Scientist: The target is the OTU domain of human ubiquitin thioesterase otulin: TSIRRVRGDNYCALRATLFQAMSQAVGLPPWLQDPELMLLPEKLISKYNWIKQWKLGLKFDGKNEDLVDKIKESLTLLRKKWAGLAEMRTAEARQIACDELFTNEAEEYSLYEAVKFLMLNRAIELYNDKEKGKEVPFFSVLLFARDTSNDPGQLLRNHLNQVGHTGGLEQVEMFLLAYAVRHTIQVYRLSKYNTEEFITVYPTDPPKDWPVVTLIAEDDRHYNIPVRV

The starting binder is a nanobody, and both chains are numbered sequentially rather than by an antibody scheme: QVQLVETGGGLVQPGGSLRLSCTASGFSDSFSIMHWVRQAPGKGLEWLSGIFGGSGHPFYADSVKGRFTISRDNAKNTLYLQMNSLQPDDTAVYFCAKSNFGMAFGGFDYWGQGTQVTVSS

The two are predicted to dock like this:
């Protein structure tokens, strides 16, 4: 057994998670098939004008284009690539296609913007649920208990906008990622072998219908992919 | 295995300060969160604050921001809660608790026995 190393940039958690989810796909996730998904960018940005503070990631020119259109393009690309992978008959073909996809910087960075948008949407939903007095997962309490992210606007400005630029995902944001793509993220922490922390699962009590992706961590900031075969 | 022991409770006048300690044994990792939780008489559990074991990043409930400070001494494996500007409604049993990442509310793996804090004139 060996480890496929993921580039040590500030996208490594997103890249590793998407690679695993898409390379093992046997169908398009229901949330990605939902027709309402493509209406979501316009709905959210019109309701929360502060989302216009979004900083598009690396390889975007900062051209004077409508943010709504850019996010819709990223979501469309995610659906298209995932659907194409789900139609492939072998895991080997899917892994080869994912290798090509995640070395194409223009495409992979667009996928990351789509996922960051899904993360923001989920964070807004959790924040609003808490404000209405509904029970929320504990990770969401921690997410908004930081001085730098007391609300979704601060989360965008101080955390999501920095992903890929000056920082990666913090541990609490790994839970948000799992919720955003509805996949259970299982991390083997090699330095923690034979301890209670050897396996970390995001979220801890995952819904039974969420697919599981497996990552390898040699420290608490870098995520790699186990190689089968 | 894991044991958590709280100390530092007691009687204090309104406006006063108190520092709670929680000595932990049986674990040391960067992926667990240590917490302070309280239970006032006749009420449910209220989460107050948490801190990551590795990074030391603190988290606070809105009800205690600015008054309470969580900290950790890794050399002594001890968690602290500095409580300032105490008022009678801070009267409660204060618990130290441990969770792994992702535990839902009420899913803390380990709890201390608690220490009583009473704020009254």
């Amino acid at each position: 057994t060996s480890i496929r190393r993921v580039r040590g940039d500030n996208y490594c958690a997103l890249r590793a998670t998407l690679f695993q989810a898409m390379s093992q796909a046997v169908g398009l996730p229901p949330w990605l098939q939902d027709p309402e998904l493509m209406l979501l960018p316009e709905k959210l940005i019109s309701k929360y004008n502060w989302i216009k503070q979004w900083k598009l990631g690396l390889k975007f020119d900062g051209k004077n284009e409508d943010l709504v259109d850019k996010i819709k393009e990223s979501l469309t690309l995610l659906r298209k690539k995932w659907a194409g992978l789900a139609e492939m008959r072998t895991a080997e073909a899917r892994q080869i296609a994912c290798d090509e996809l995640f070395t194409n910087e223009a495409e992979e960075y667009s996928l990351y913007e789509a996922v960051k948008f899904l993360m923001l949407n989920r964070a807004i939903e959790l924040y609003n649920d808490k404000e209405k007095g509904k029970e929320v997962p504990f990770f969401s309490v921690l997410l908004f208990a930081r001085d730098t992210s007391n609300d979704p606007g601060q989360l965008l400005r101080n955390h999501l906008n920095q992903v890929g630029h000056t920082g990666g995902l913090e541990q609490v944001e790994m839970f948000l990622l799992a919720y955003a793509v509805r996949h259970t993220i299982q991390v083997y922490r090699l330095s923690k072998y034979n301890t209670e922390e050897f396996i970390t699962v995001y979220p801890t009590d995952p819904p039974k219908d969420w697919p599981v992706v497996t990552l390898i961590a040699e420290d608490d900031r870098h995520y790699n992919i186990p190689v089968r075969v | 295995q894991v044991q958590l022991v709280e100390t530092g409770g007691g009687l204090v006048q309104p406006g006063g300060s108190l520092r709670l300690s929680c000595t932990a044994s049986g674990f040391s990792d960067s992926f667990s969160i240590m917490h302070w939780v309280r239970q006032a008489p006749g009420k449910g559990l209220e989460w107050l604050s948490g801190i990551f074991g590795g990074s030391g990043h603190p988290f606070y409930a809105d009800s205690v921001k600015g008054r309470f400070t969580i900290s950790r001494d890794n050399a002594k494996n001890t968690l602290y809660l500095q409580m300032n500007s105490l008022q009678p409604d801070d009267t409660a049993v204060y618990f130290c608790a441990k969770s792994n990442f992702g535990m839902a509310f009420g899913g803390f793996d380990y709890w201390g026995q608690g220490t009583q804090v009473t704020v009254s004139s």

How does it sit?

Colleague: Every structure and binding outcome here is computed, not measured. The binder's His35, Trp47, Phe59, Phe105 and Phe108 cover a hydrophobic helical patch formed by target Phe138, Val141, Leu142 and Ala145. In CDR3, Phe101 rests on target Gln171 and Phe175, and the loop's backbone hydrogen-bonds to target Thr204. CDR1 faces a more charged surface.

Scientist: What happens with Phe31 to Ser, in CDR1?

Colleague: Predicted binding is weaker. The ring lies against target Gln171, Arg189, Lys192, Glu197 and Asp220, a surface serine is probably too small to cover. The variant has no reliable pose, so that is only an inference.

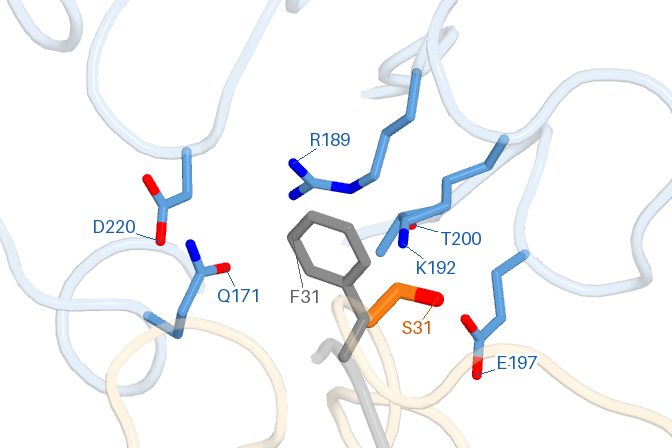
Binder Phe31 (gray) to Ser (orange), with target residues in blue, including Arg189, Lys192 and Glu197. Dashes in these pictures mark polar contacts in a single prediction; some don't hold up in repeat predictions, and the text doesn't count them.

Scientist: And Asp29 to Tyr, Phe101 to Thr and Gly102 to Tyr together?

Colleague: That variant ranks lower. In the parent, CDR1's Asp29 grazes target Glu197, while Phe101 and Gly102 bond to target Thr204 through their backbones. Losing the Phe101 ring or crowding CDR3 could hurt, but the new placement is uncertain and no single mutation can be blamed.

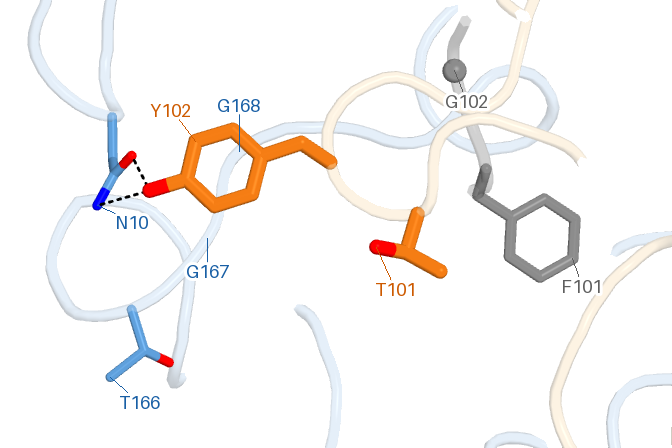
Gly102 to Tyr and Phe101 to Thr, with the parent overlaid on the new pose, near target Asn10, Thr166, Gly167 and Gly168.

Scientist: What about Ser30 to Tyr?

Colleague: Predicted affinity is about the same, so serine stays. This CDR1 residue only brushes target Lys192, whereas tyrosine leans on it and hydrogen-bonds with target Glu197 and Arg221. The binder shifts, however, and its Phe31 and Met103 lose some packing, which may cancel the gain.

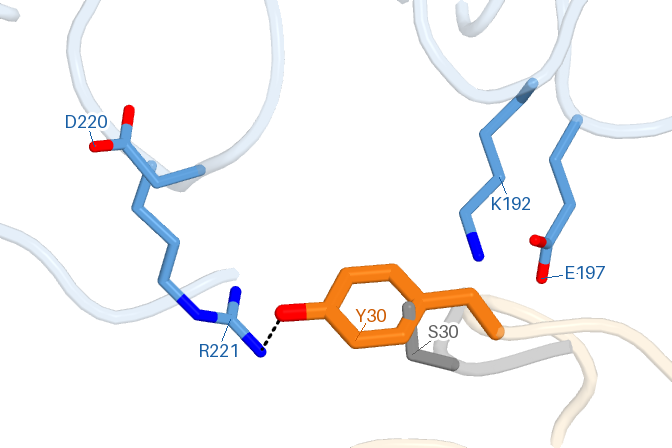
Ser30 to Tyr, with target Lys192, Glu197, Asp220 and Arg221.

Scientist: How do Ser32 to Lys, Gly54 to Asn and His57 to Gln fare together?

Colleague: They come out ahead in the prediction, and this variant becomes the parent. Ser32 and Gly54 have no stable partners. Now Lys32 in CDR1 lies against the oppositely charged target Glu197, and Asn54 in CDR2 hydrogen-bonds to target Asp220. Gln57 rests on target Arg146, as histidine does. Complementing the acidic residues plausibly helps, though the credit belongs to the set.

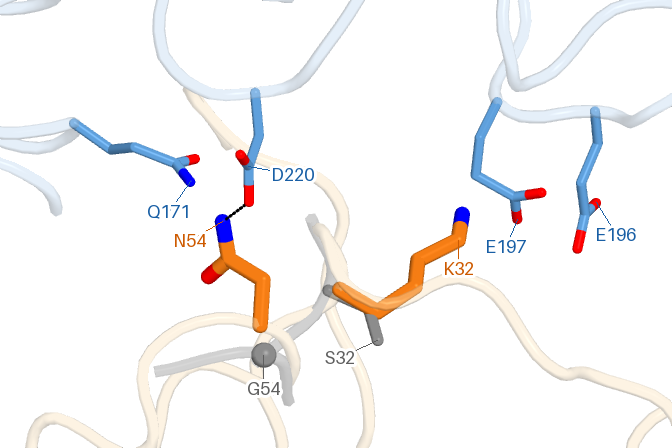
Ser32 to Lys and Gly54 to Asn, with target Gln171, Glu196, Glu197 and Asp220.

Scientist: What does Asp29 to Tyr do alone?

Colleague: It ranks far lower. Asp29 has no lasting target contact in this parent, and the variant cannot be placed reliably, so contacts don't explain the drop. Perhaps aspartate supports the shape of CDR1.

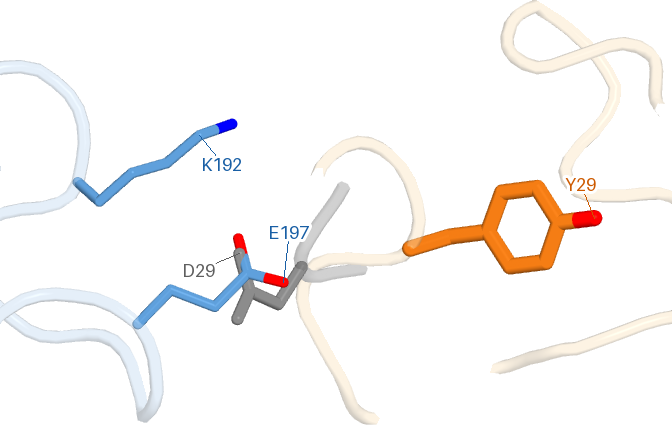
Asp29 to Tyr, with target Lys192 and Glu197.

Scientist: And Pro58 to Lys, in CDR2?

Colleague: It is predicted to be harmless, but brings no gain and isn't kept. Proline doesn't engage the target, and lysine only skims target Ala145 and Arg146. As the pose adjusts, binder Gln57 gains a hydrogen bond to target Glu170 while binder Phe52 leaves target Val172. The position seems peripheral.

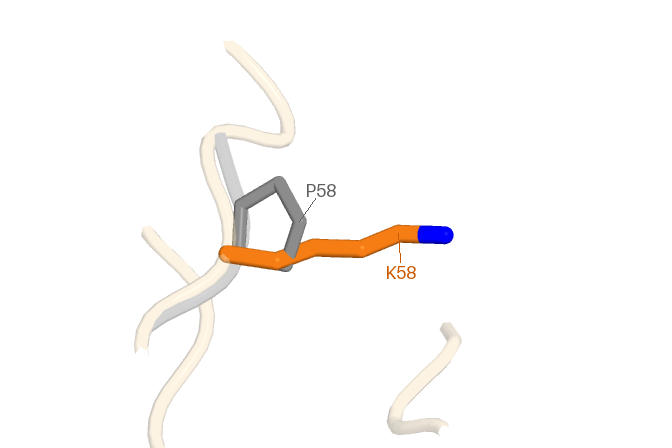
Pro58 to Lys, with no target residue near enough to draw.

Scientist: Suppose we take Phe31 to His?

Colleague: Predicted affinity is lower. Phe31 has no consistent contact in this parent, and histidine adds hydrogen bonds to target Arg189 and Thr200. But the binder moves, and its framework Trp47 loses target Val141 and Ala145. The polar contacts may not repay that lost hydrophobic packing.

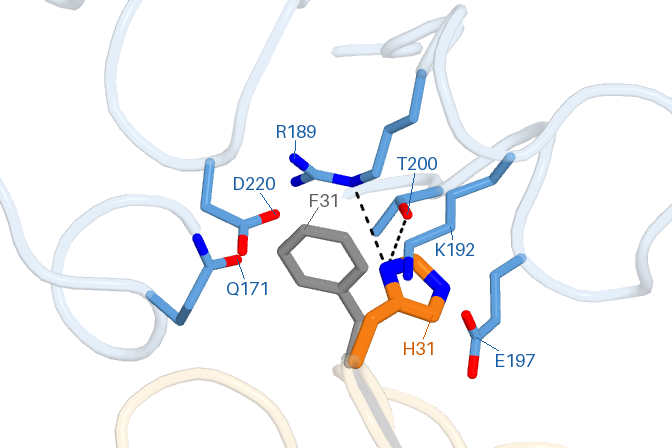
Phe31 to His, with target residues including Arg189, Glu197 and Thr200.

Scientist: What about Ala104 to Leu, in CDR3?

Colleague: That comes out behind in the prediction. Alanine lightly touches target Phe138 and Thr204. Leucine presses on Phe138, but binder Trp47 loses target Ala145 and binder Phe59 loses target Val172. The extra bulk may lever the binder out of position.

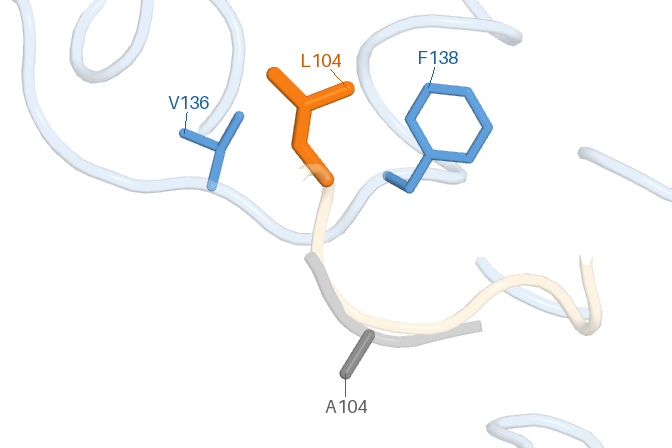
Ala104 to Leu, with the parent overlaid on the new pose, beside target Val136 and Phe138.

Scientist: And Asn54 to Asp?

Colleague: The mutation is predicted to be harmful. Asparagine can donate a hydrogen bond to target Asp220, whereas aspartate puts a negative charge beside it and bonds to target Gln171 instead. Repulsion probably contributes to the shifted pose, in which binder His35 loses target Phe138.

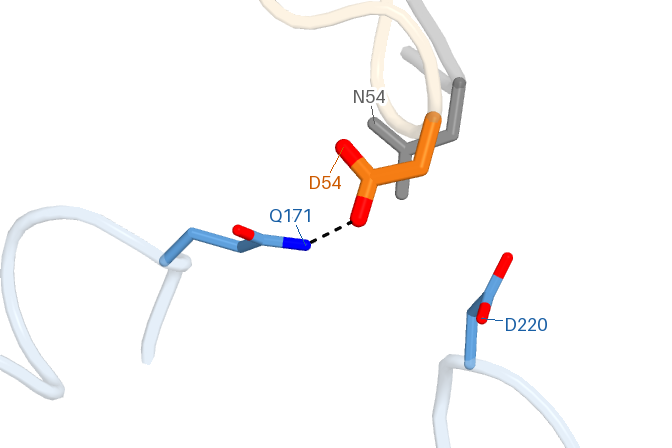
Asn54 to Asp, with target Gln171 and Asp220.

Scientist: How does Met103 to Phe do?

Colleague: It ranks about level with the parent, so methionine stays. Either residue hydrogen-bonds to target Thr204 through the CDR3 backbone, which may be why the side chain matters little even though the pose moves.

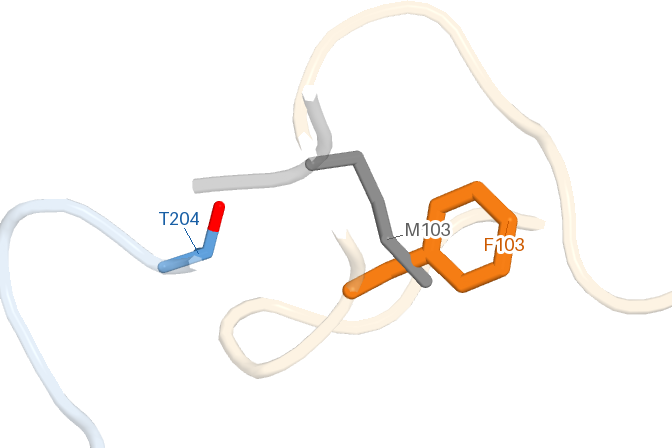
Met103 to Phe, with the parent overlaid on the new pose, beside target Thr204.

Scientist: And next door, Gly102 to Leu?

Colleague: Predicted binding weakens. Leucine reaches target Phe139, Leu142, Val172 and Phe175 and still bonds to target Thr204, but glycine's backbone-to-backbone bond there disappears. Binder His35 and Phe52 also lose packing. The added hydrophobic contact seems to come at a cost in fit.

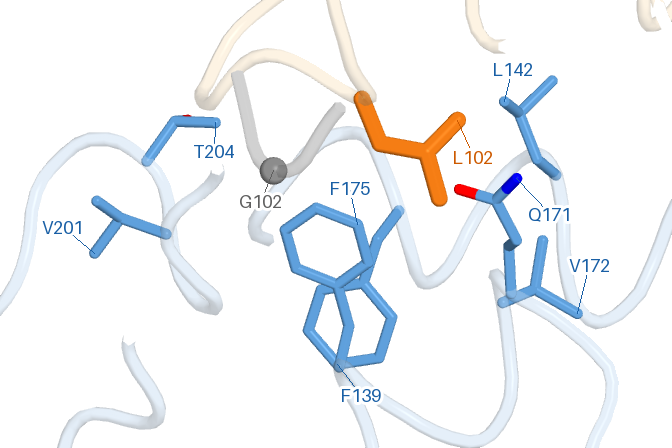
Gly102 to Leu, with target residues including Phe139, Leu142, Phe175 and Thr204.

Scientist: What does Phe52 to Met do?

Colleague: Predicted affinity is far higher, making this the parent. The CDR2 ring sits against target Gln171 and Val172, while methionine just grazes Gln171. The binder resettles, bringing its Ile33 onto target Leu142, its Phe101 onto target Val172, and its Phe31 backbone into a hydrogen bond with target Glu197. A slimmer, flexible side chain may let its neighbours seat better.

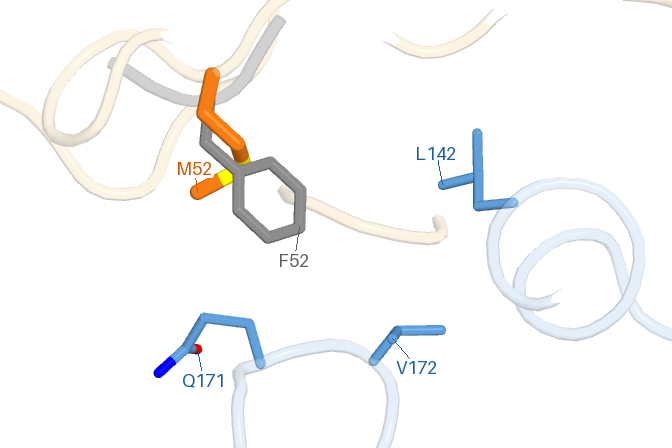
Phe52 to Met, with target Leu142, Gln171 and Val172.

Scientist: How about Gly102 to Asp?

Colleague: Predicted binding is essentially unchanged, and glycine stays. Where glycine now makes only glancing contacts, aspartate lies against target Phe175 and hydrogen-bonds to target Thr204. Possibly offsetting that, binder Lys32 loses its salt bridge to target Glu196, and binder Ile33 leaves target Leu142.

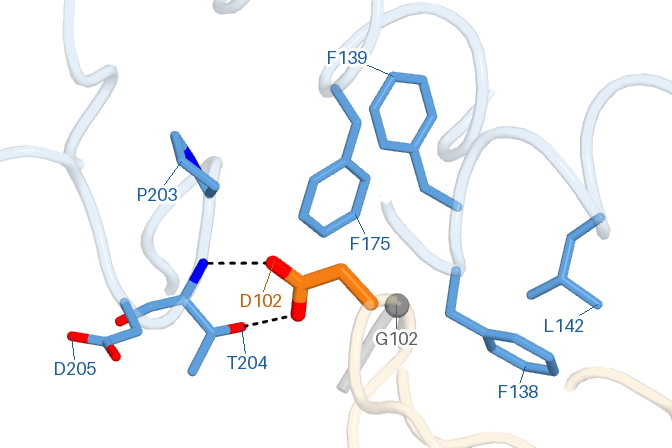
Gly102 to Asp, with target residues including Phe139, Phe175 and Thr204.

Scientist: And Asp109 to Gln, in CDR3?

Colleague: It ranks slightly higher and is kept. Neither residue holds a contact with the target, so any effect is probably indirect. Removing a negative charge near target Glu196 might help, and elsewhere binder Lys65 gains a hydrogen bond to the backbone of target Phe144.

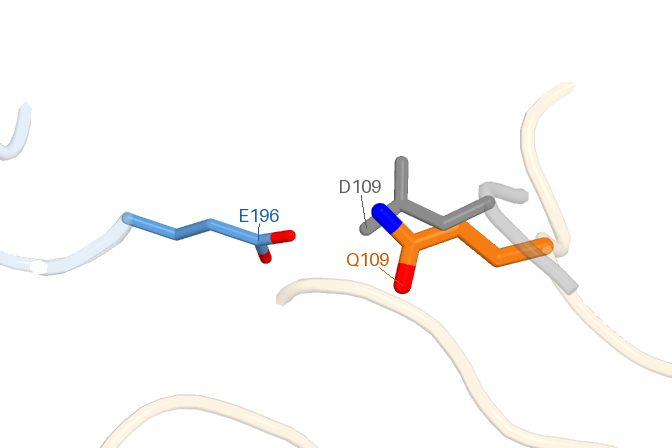
Asp109 to Gln, with target Glu196.

Scientist: Which design ranks highest overall?

Colleague: That one, carrying Lys32, Met52, Asn54, Gln57 and Gln109. Its interface is modelled with confidence, and its predicted binding is far stronger than the starting design's: QVQLVETGGGLVQPGGSLRLSCTASGFSDSFKIMHWVRQAPGKGLEWLSGIMGNSGQPFYADSVKGRFTISRDNAKNTLYLQMNSLQPDDTAVYFCAKSNFGMAFGGFQYWGQGTQVTVSS

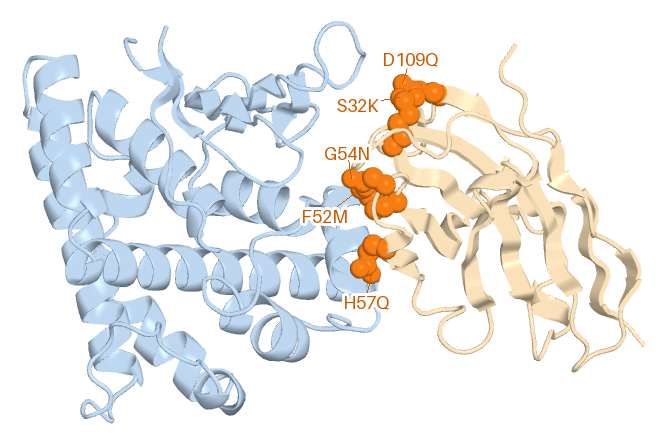
The final complex, with the target pale blue, the binder pale orange and the side chains that differ from the start as orange spheres.

Scientist: So what does this target want from a binder?

Colleague: The predictions favor hydrophobic cover for the target helix bearing Phe138, Val141, Leu142 and Ala145, supplied by binder Trp47, Phe59 and Ile33, with Phe101 reaching across to target Val172 and Phe175. In the binder, they prefer phenylalanine at 31 over serine or histidine, and strongly prefer flexible methionine at 52 over phenylalanine.

Around that core, they favor polar partners: binder Lys32 pairs with target Glu196, and binder Lys65 with target Asn150. Lys32, Asn54 and Gln57 are supported as a group, and neutral Gln109 adds a little.

They argue against a negative charge at binder position 54, beside target Asp220, against tyrosine at 29, and against leucine at 102 or 104, although 102 tolerates aspartate. Extra contacts at one position are often no gain in the predictions when packing is lost elsewhere.